# Designing a minibinder against a DUF1330 protein

The target is a DUF1330 domain-containing protein from Burkholderiaceae.

Target sequence: MTKGYIFAEVTIHSANAEWNEYSSKVQATLDAYGGVFLIRGGAENVLEGTKEGGTIVVLEFESPRRAEEWYASTAYQDILPLRLRNADARVMCLAGAN

Starting binder: DDPVRRLLRAAEGIVRLAERRLGNLEDLLSLFEIRERRFRKAVGRADISGEERRRHRARMRSLRRRMDAVLAQ

Predicted starting complex, target first:
Amino acid sequence: MTKGYIFAEVTIHSANAEWNEYSSKVQATLDAYGGVFLIRGGAENVLEGTKEGGTIVVLEFESPRRAEEWYASTAYQDILPLRLRNADARVMCLAGAN
Amino acid sequence: DDPVRRLLRAAEGIVRLAERRLGNLEDLLSLFEIRERRFRKAVGRADISGEERRRHRARMRSLRRRMDAVLAQ
Repeated sequence: MTKGYIFAEVTIHSANAEWNEYSSKVQATLDAYGGVFLIRGGAENVLEGTKEGGTIVVLEFESPRRAEEWYASTAYQDILPLRLRNADARVMCLAGAN
Repeated sequence: DDPVRRLLRAAEGIVRLAERRLGNLEDLLSLFEIRERRFRKAVGRADISGEERRRHRARMRSLRRRMDAVLAQ
């Protein structure tokens, strides 16, 4: 069964109360779709090339379809404007190798 | 990091949400216009060639046309 992944690069402009609200609520939106954080920022060691993105986030789902359903879900879409007002992001859905 | 390219990518992300009808269109337009305004400041101040500056501005105009096309539907 091929897992699905969300890869995001997030540059936070305003780490304010609204951003904190997004961060505190995003976990609940994932739980209904079986999404789990595999990477949620943290130490980075650049081995080759230049780091050009912001904080890296990786989510894992049971399938790419499930990841896309979460992204388009009412629960996630309701909080998405909180991120869009306070951060710039690049977000992709990826299929796992298996 | 390159704020001009970051703003262009963020603006395109908003256009894609609008094209998919995900979220409130009035809100998405407002968020797009914030990127558009910030882009105009960043691209004017950037230490880049005239050709690169023109290329960035053309890309933002293309994104604006896509956003306008959604709004016209």

All structures and binding outcomes here are computer predictions, not measurements.

## Mutant 1

Q: The binder's Leu31, in helix 2, rests against target Leu84 and Arg85. Does changing leucine 31 to alanine make predicted binding stronger, weaker or no different?

A: Weaker. The mutant cannot be placed reliably on the target, so lost packing is only a possible explanation. The starting binder remains the working design.

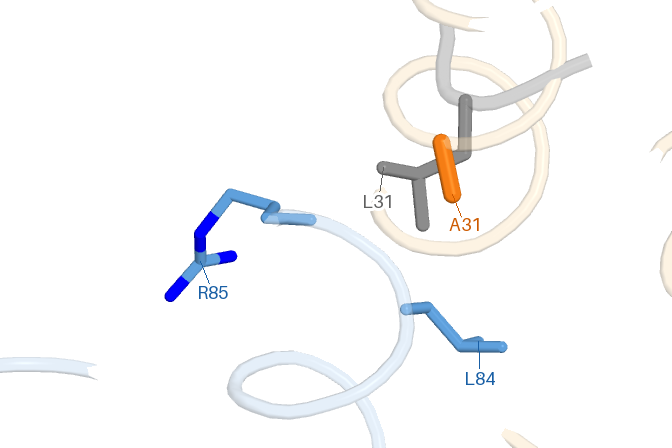
Leucine 31 to alanine beside target Leu84 and Arg85, with the old side chain gray, the new one orange and target residues blue. These views use one predicted model apiece and draw its polar contacts as dashes; the text follows the consensus of the predictions, so the two can differ.

## Mutant 2

Q: Leu22, in a binder loop, lies against target Tyr71 and Ala72. Does predicted binding survive leucine 22 to serine intact?

A: No, it weakens, and no dependable bound arrangement emerges. Small, polar serine probably cannot cover this hydrophobic patch, so Leu22 stays.

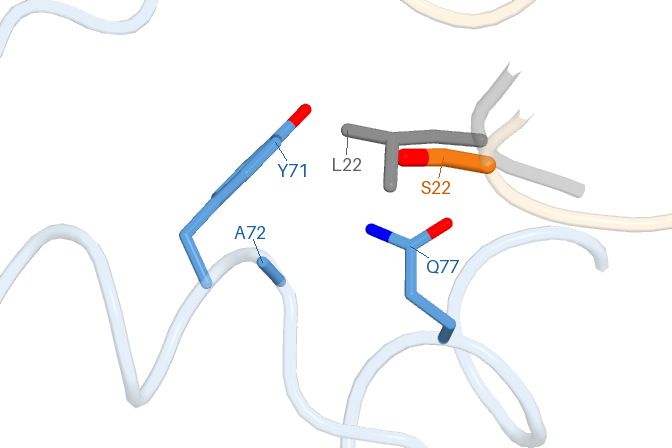
Leucine 22 to serine, with target Tyr71, Ala72 and Gln77.

## Mutant 3

Q: The binder's Leu7, in helix 1, grazes target Asp88, while its Leu31 meets target Leu84 and Arg85. What happens if we combine leucine 7 to isoleucine with leucine 31 to alanine?

A: Predicted binding improves, and both changes enter the working design. Ile7 still grazes Asp88, and Ala31 touches Leu84. The binder's Gly23 backbone gains a hydrogen bond to target Gln77, and its Asp27 and Ile34 settle against target Pro81 and Arg85, respectively. Binder Leu17 leaves target Leu80.

Since Ala31 alone does worse, Ile7 matters in this pairing, though its contacts do not show why. Together they may let the helices sit differently.

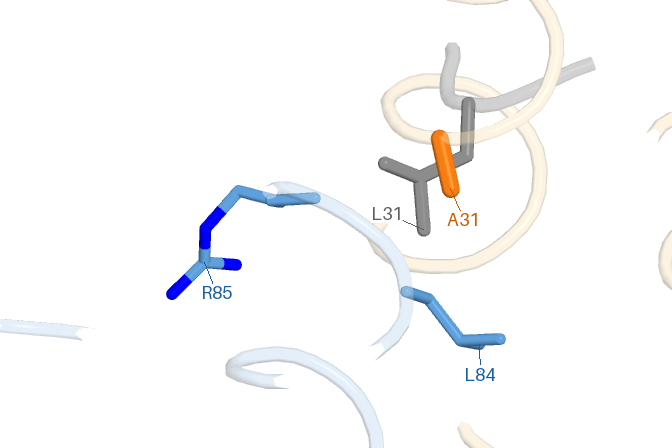
Leucine 31 to alanine, with target Leu84 and Arg85.

## Mutant 4

Q: Binder Ile7 brushes target Asp88, and binder Leu22 now rests on target Ala72. With isoleucine 7 to valine and leucine 22 to phenylalanine, would predicted binding suffer?

A: Yes, it would, and neither is kept. Phe22 reaches target Tyr71 and Ala72, but Val7 has no lasting contact. Binder Arg6 loses target Thr11, and binder Arg9 moves away from the like-charged target Arg90. Either change could be responsible.

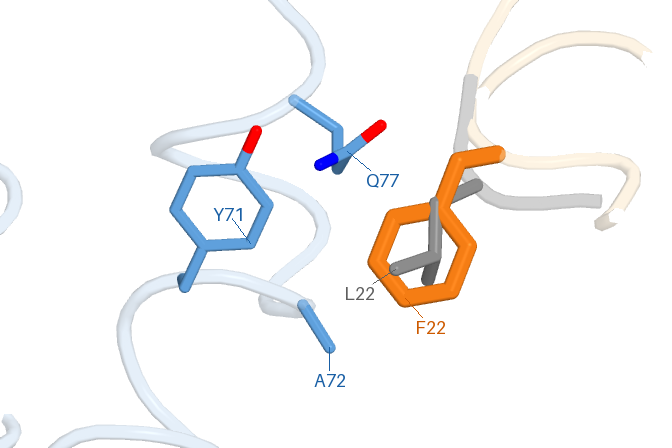
Leucine 22 to phenylalanine, with target Tyr71, Ala72 and Gln77.

## Mutant 5

Q: Ala10, in binder helix 1, sits against target Asp88. Is alanine 10 to serine predicted to give a stronger binder, a weaker one or no change?

A: A stronger binder, so Ser10 joins the working design. It keeps the packing and adds a hydrogen bond to Asp88. The hydroxyl probably helps by partnering the carboxylate with little extra bulk.

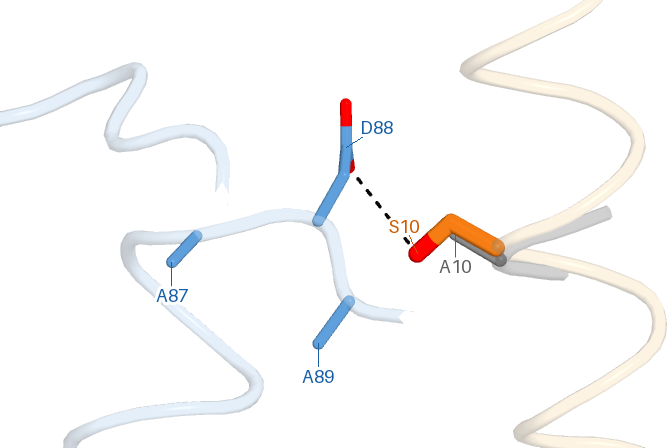
Alanine 10 to serine, with target Ala87, Asp88 and Ala89.

## Mutant 6

Q: Arg35, in binder helix 2, hydrogen-bonds to the target backbone at Leu84 and Ala87 and forms a salt bridge with target Asp88. Does modelled binding survive arginine 35 to lysine?

A: Yes, and it improves greatly, so Lys35 is carried forward. Lysine keeps those interactions, while binder Ile14 gains contact with target Leu84, and binder Ala31 with target Arg85. Its smaller charged tip may let the surrounding surfaces fit more closely.

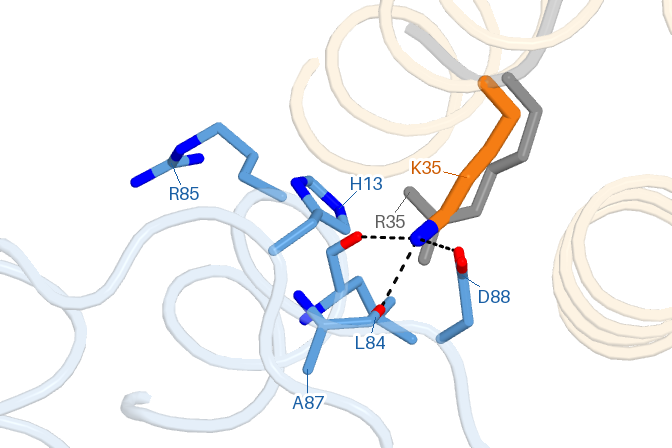
Arginine 35 to lysine, with target His13, Leu84, Arg85, Ala87 and Asp88.

## Mutant 7

Q: Leu28, in binder helix 2, only skims target Leu84. What happens to predicted binding with leucine 28 to valine?

A: It gets weaker, so Leu28 stays. Val28 has no consistent target contact. Binder Arg9 trades its proximity to target Arg90 for a salt bridge with Glu52. Binder Leu17 reaches target Leu84 and binder Lys35 hydrogen-bonds to target His13, but binder Leu22 loses target Ala72. These mixed shifts do not clearly explain the result; valine's lower helix propensity may contribute.

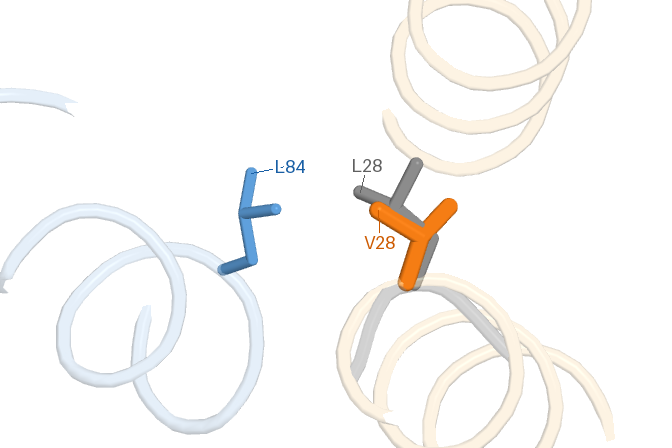
Leucine 28 to valine, with target Leu84.

## Mutant 8

Q: Binder Ser10 hydrogen-bonds to target Asp88. If we change serine 10 to glutamate, would predicted binding suffer?

A: Yes, severely, and Ser10 stays. Glu10 hydrogen-bonds to the backbone of target Ala89 but presses a negative charge against Asp88. Binder Arg6 loses target Thr11, and binder Leu22 loses target Tyr71 and Ala72. Repulsion and added bulk probably displace the binder.

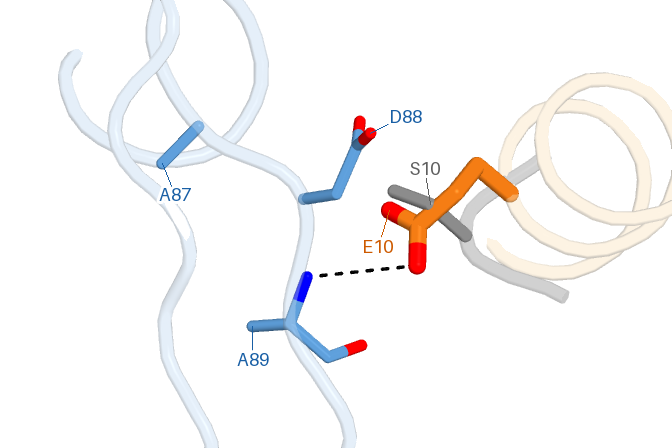
Serine 10 to glutamate, with target Ala87, Asp88 and Ala89.

## Mutant 9

Q: Binder Ala31 nestles against target Leu84 and Arg85. Where does alanine 31 to leucine belong: stronger, weaker or unchanged predicted binding?

A: Much weaker, so Ala31 stays. Leucine additionally reaches target Pro81, but binder Ile14, Gly23 and Asp27 lose their respective contacts with target Leu84, Gln77 and Pro81. Although leucine suits the starting binder, it now seems to prop the surfaces apart. The preferred size here evidently depends on the rest of the design.

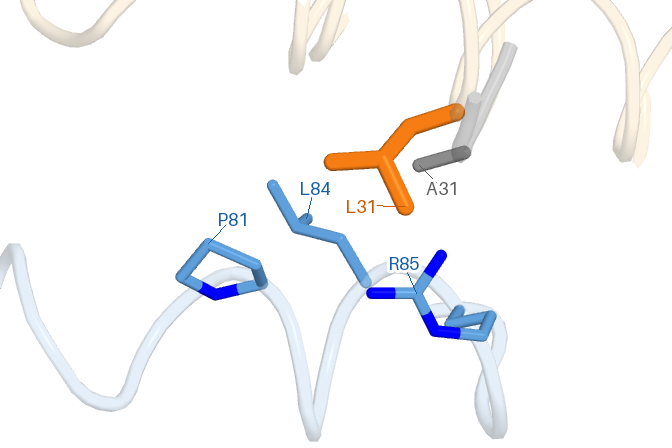
Alanine 31 to leucine, with target Pro81, Leu84 and Arg85.

## Mutant 10

Q: Binder Ser10 both touches and hydrogen-bonds to target Asp88. Does predicted binding come through serine 10 to tyrosine intact?

A: No, it weakens sharply, and the change is dropped. The model finds no convincing placement for the binder. Tyrosine retains a hydroxyl, but its ring is probably too large here.

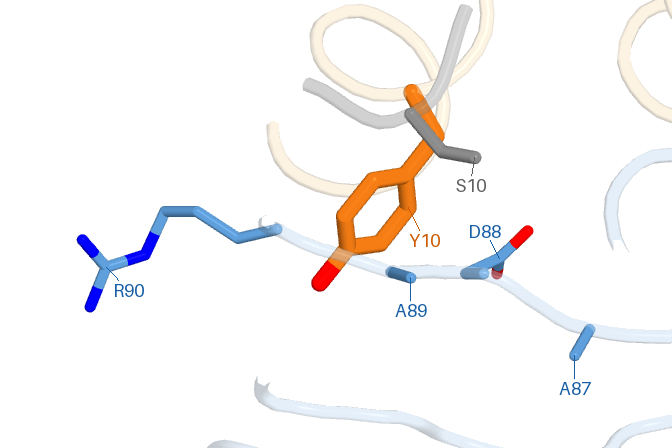
Serine 10 to tyrosine, with target Ala87, Asp88, Ala89 and Arg90.

## Mutant 11

Q: Ile14, in binder helix 1, leans on target Leu84. What does isoleucine 14 to valine do to predicted binding?

A: Very little. Valine still meets Leu84, suggesting that a slightly smaller hydrophobic side chain suffices. The working design keeps Ile14.

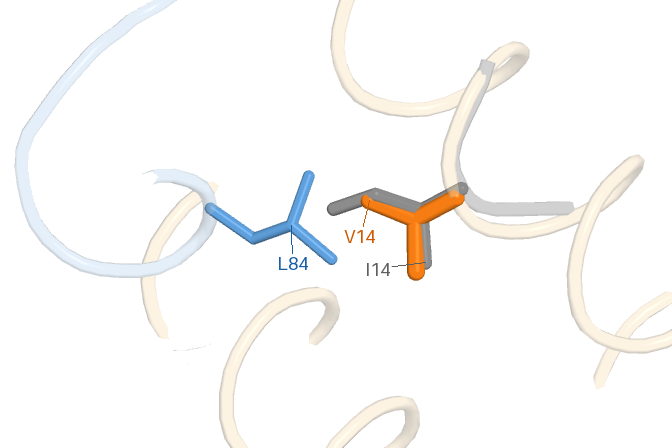
Isoleucine 14 to valine, with target Leu84.

## Mutant 12

Q: Binder Ser10 offers its hydroxyl to target Asp88. Would serine 10 to lysine harm predicted binding?

A: Yes, greatly, leaving no trustworthy model of the complex. Although lysine's charge complements Asp88, it fares badly like glutamate and tyrosine, which suggests a size limit. Ser10 stays.

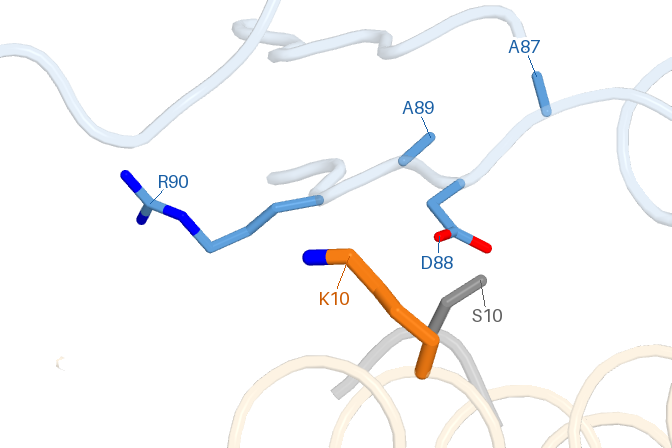
Serine 10 to lysine, with target Ala87, Asp88, Ala89 and Arg90.

## Mutant 13

Q: Gly50, in binder helix 3, has no regular contact with the target. Is predicted binding stronger, weaker or unchanged with glycine 50 to proline?

A: About unchanged. Proline can disrupt helices, but Pro50 also lies off the interface, which probably limits its effect. Gly50 is retained.

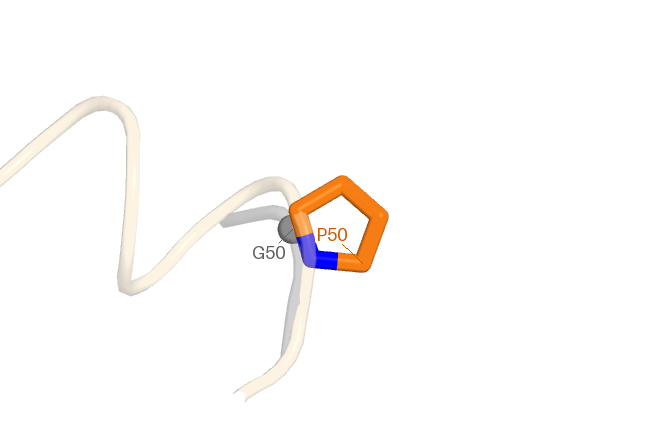
Glycine 50 to proline, with no target residue near enough to draw.

## Mutant 14

Q: Ser30, in binder helix 2, lightly touches target Arg85. Does predicted binding survive serine 30 to aspartate?

A: Yes, essentially intact. Asp30 forms no lasting contact with Arg85 despite their opposite charges, which may explain the lack of gain. Binder Asp1 approaches the like-charged target Glu52 without evident cost. Ser30 stays.

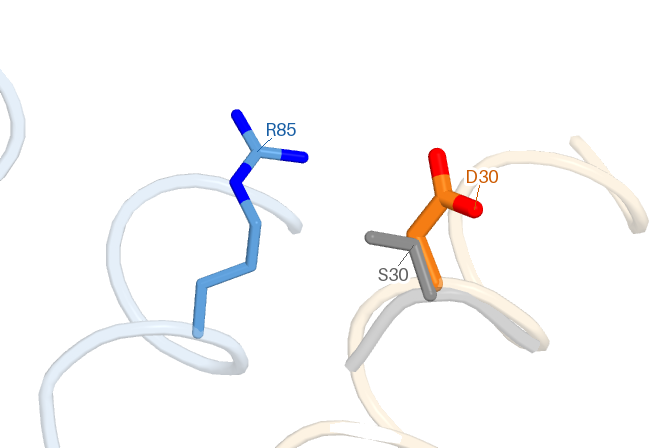
Serine 30 to aspartate, with target Arg85.

## Mutant 15

Q: In binder helix 2, Lys35 and Arg38 both form salt bridges with target Asp88. Lys35 also bonds to the target backbone at Leu84 and Ala87, while Arg38 lies against target His13. What happens with lysine 35 to asparagine plus arginine 38 to glutamine?

A: Predicted binding gets far weaker, with no reliable bound structure, and neither change is kept. Neutral amides cannot form those salt bridges, a likely cause, though the two changes cannot be judged separately.

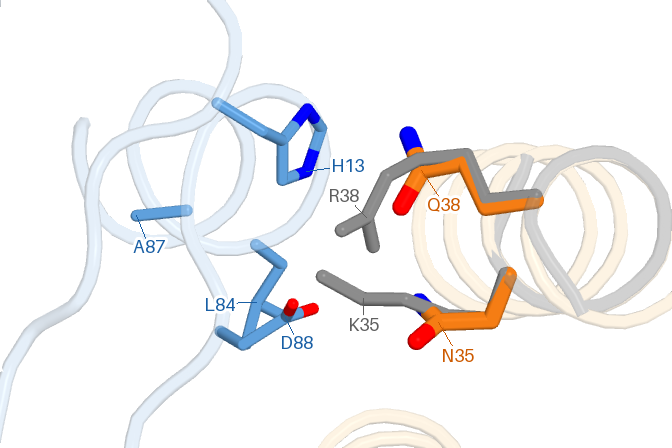
Lysine 35 to asparagine and arginine 38 to glutamine, overlaid on the working design's pose, with target His13, Leu84, Ala87 and Asp88.

## Mutant 16

Q: Asp1, at the binder's N-terminus, just reaches target Glu52. Would predicted binding suffer from aspartate 1 to alanine?

A: No, it would hold steady. Ala1 makes similarly faint contact, so any repulsion removed is probably minor. Asp1 remains.

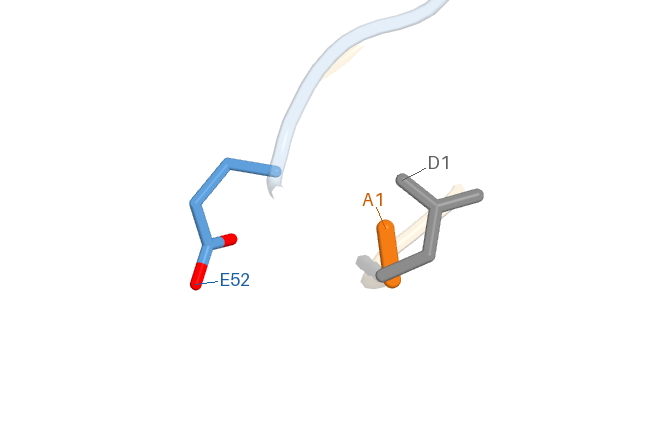
Aspartate 1 to alanine, with target Glu52.

## Mutant 17

Q: The binder's loop residue Leu22 covers target Tyr71, Ala72 and Gln77. Does leucine 22 to methionine strengthen predicted binding, weaken it or leave it alone?

A: It leaves it about the same. Methionine covers the same residues, probably because it resembles leucine in size and hydrophobicity. Leu22 stays.

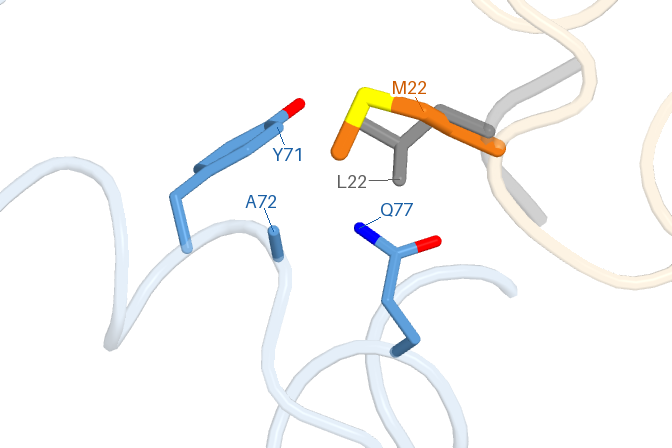
Leucine 22 to methionine, with target Tyr71, Ala72 and Gln77.

## The resulting design

The best design overall is mutant 6: DDPVRRILRSAEGIVRLAERRLGNLEDLLSAFEIKERRFRKAVGRADISGEERRRHRARMRSLRRRMDAVLAQ

It carries leucine 7 to isoleucine, alanine 10 to serine, leucine 31 to alanine and arginine 35 to lysine. Its predicted binding is far better than the starting binder's, and its interface is modelled with confidence.

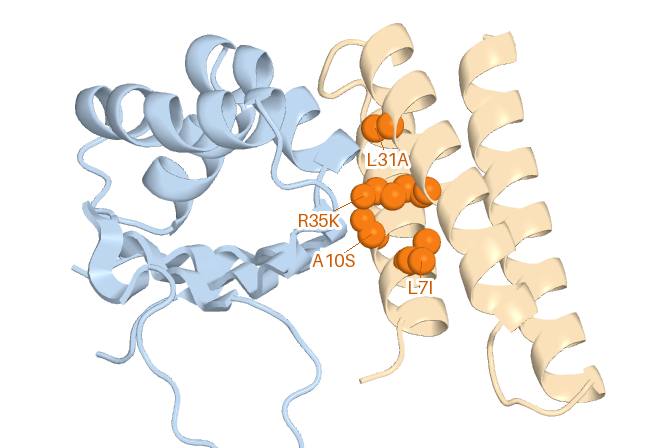
The final complex, with the target pale blue, the binder pale orange and side chains that differ from the start as orange spheres.

## What this target wants

The predictions favor surrounding target Asp88 with complementary partners: salt bridges from binder Arg6, Lys35 and Arg38, and a hydrogen bond from a small serine at binder position 10. At position 35, which also engages the target backbone, lysine does much better than arginine.

They also favor close hydrophobic packing on target Leu84 and Arg85, supplied by the binder's isoleucine or valine at 14, Ala31 and Ile34. Alanine at 31 is favored only in designs that also carry Ile7. The target patch at Tyr71, Ala72 and Gln77 suits leucine or methionine at binder position 22.

Binder positions 1, 30 and 50 tolerate the changes tried. The predictions argue against large side chains at 10 whatever their charge, serine at 22, valine at 28, restoring leucine at 31 in the final design, and removing the positive charges at 35 and 38 together.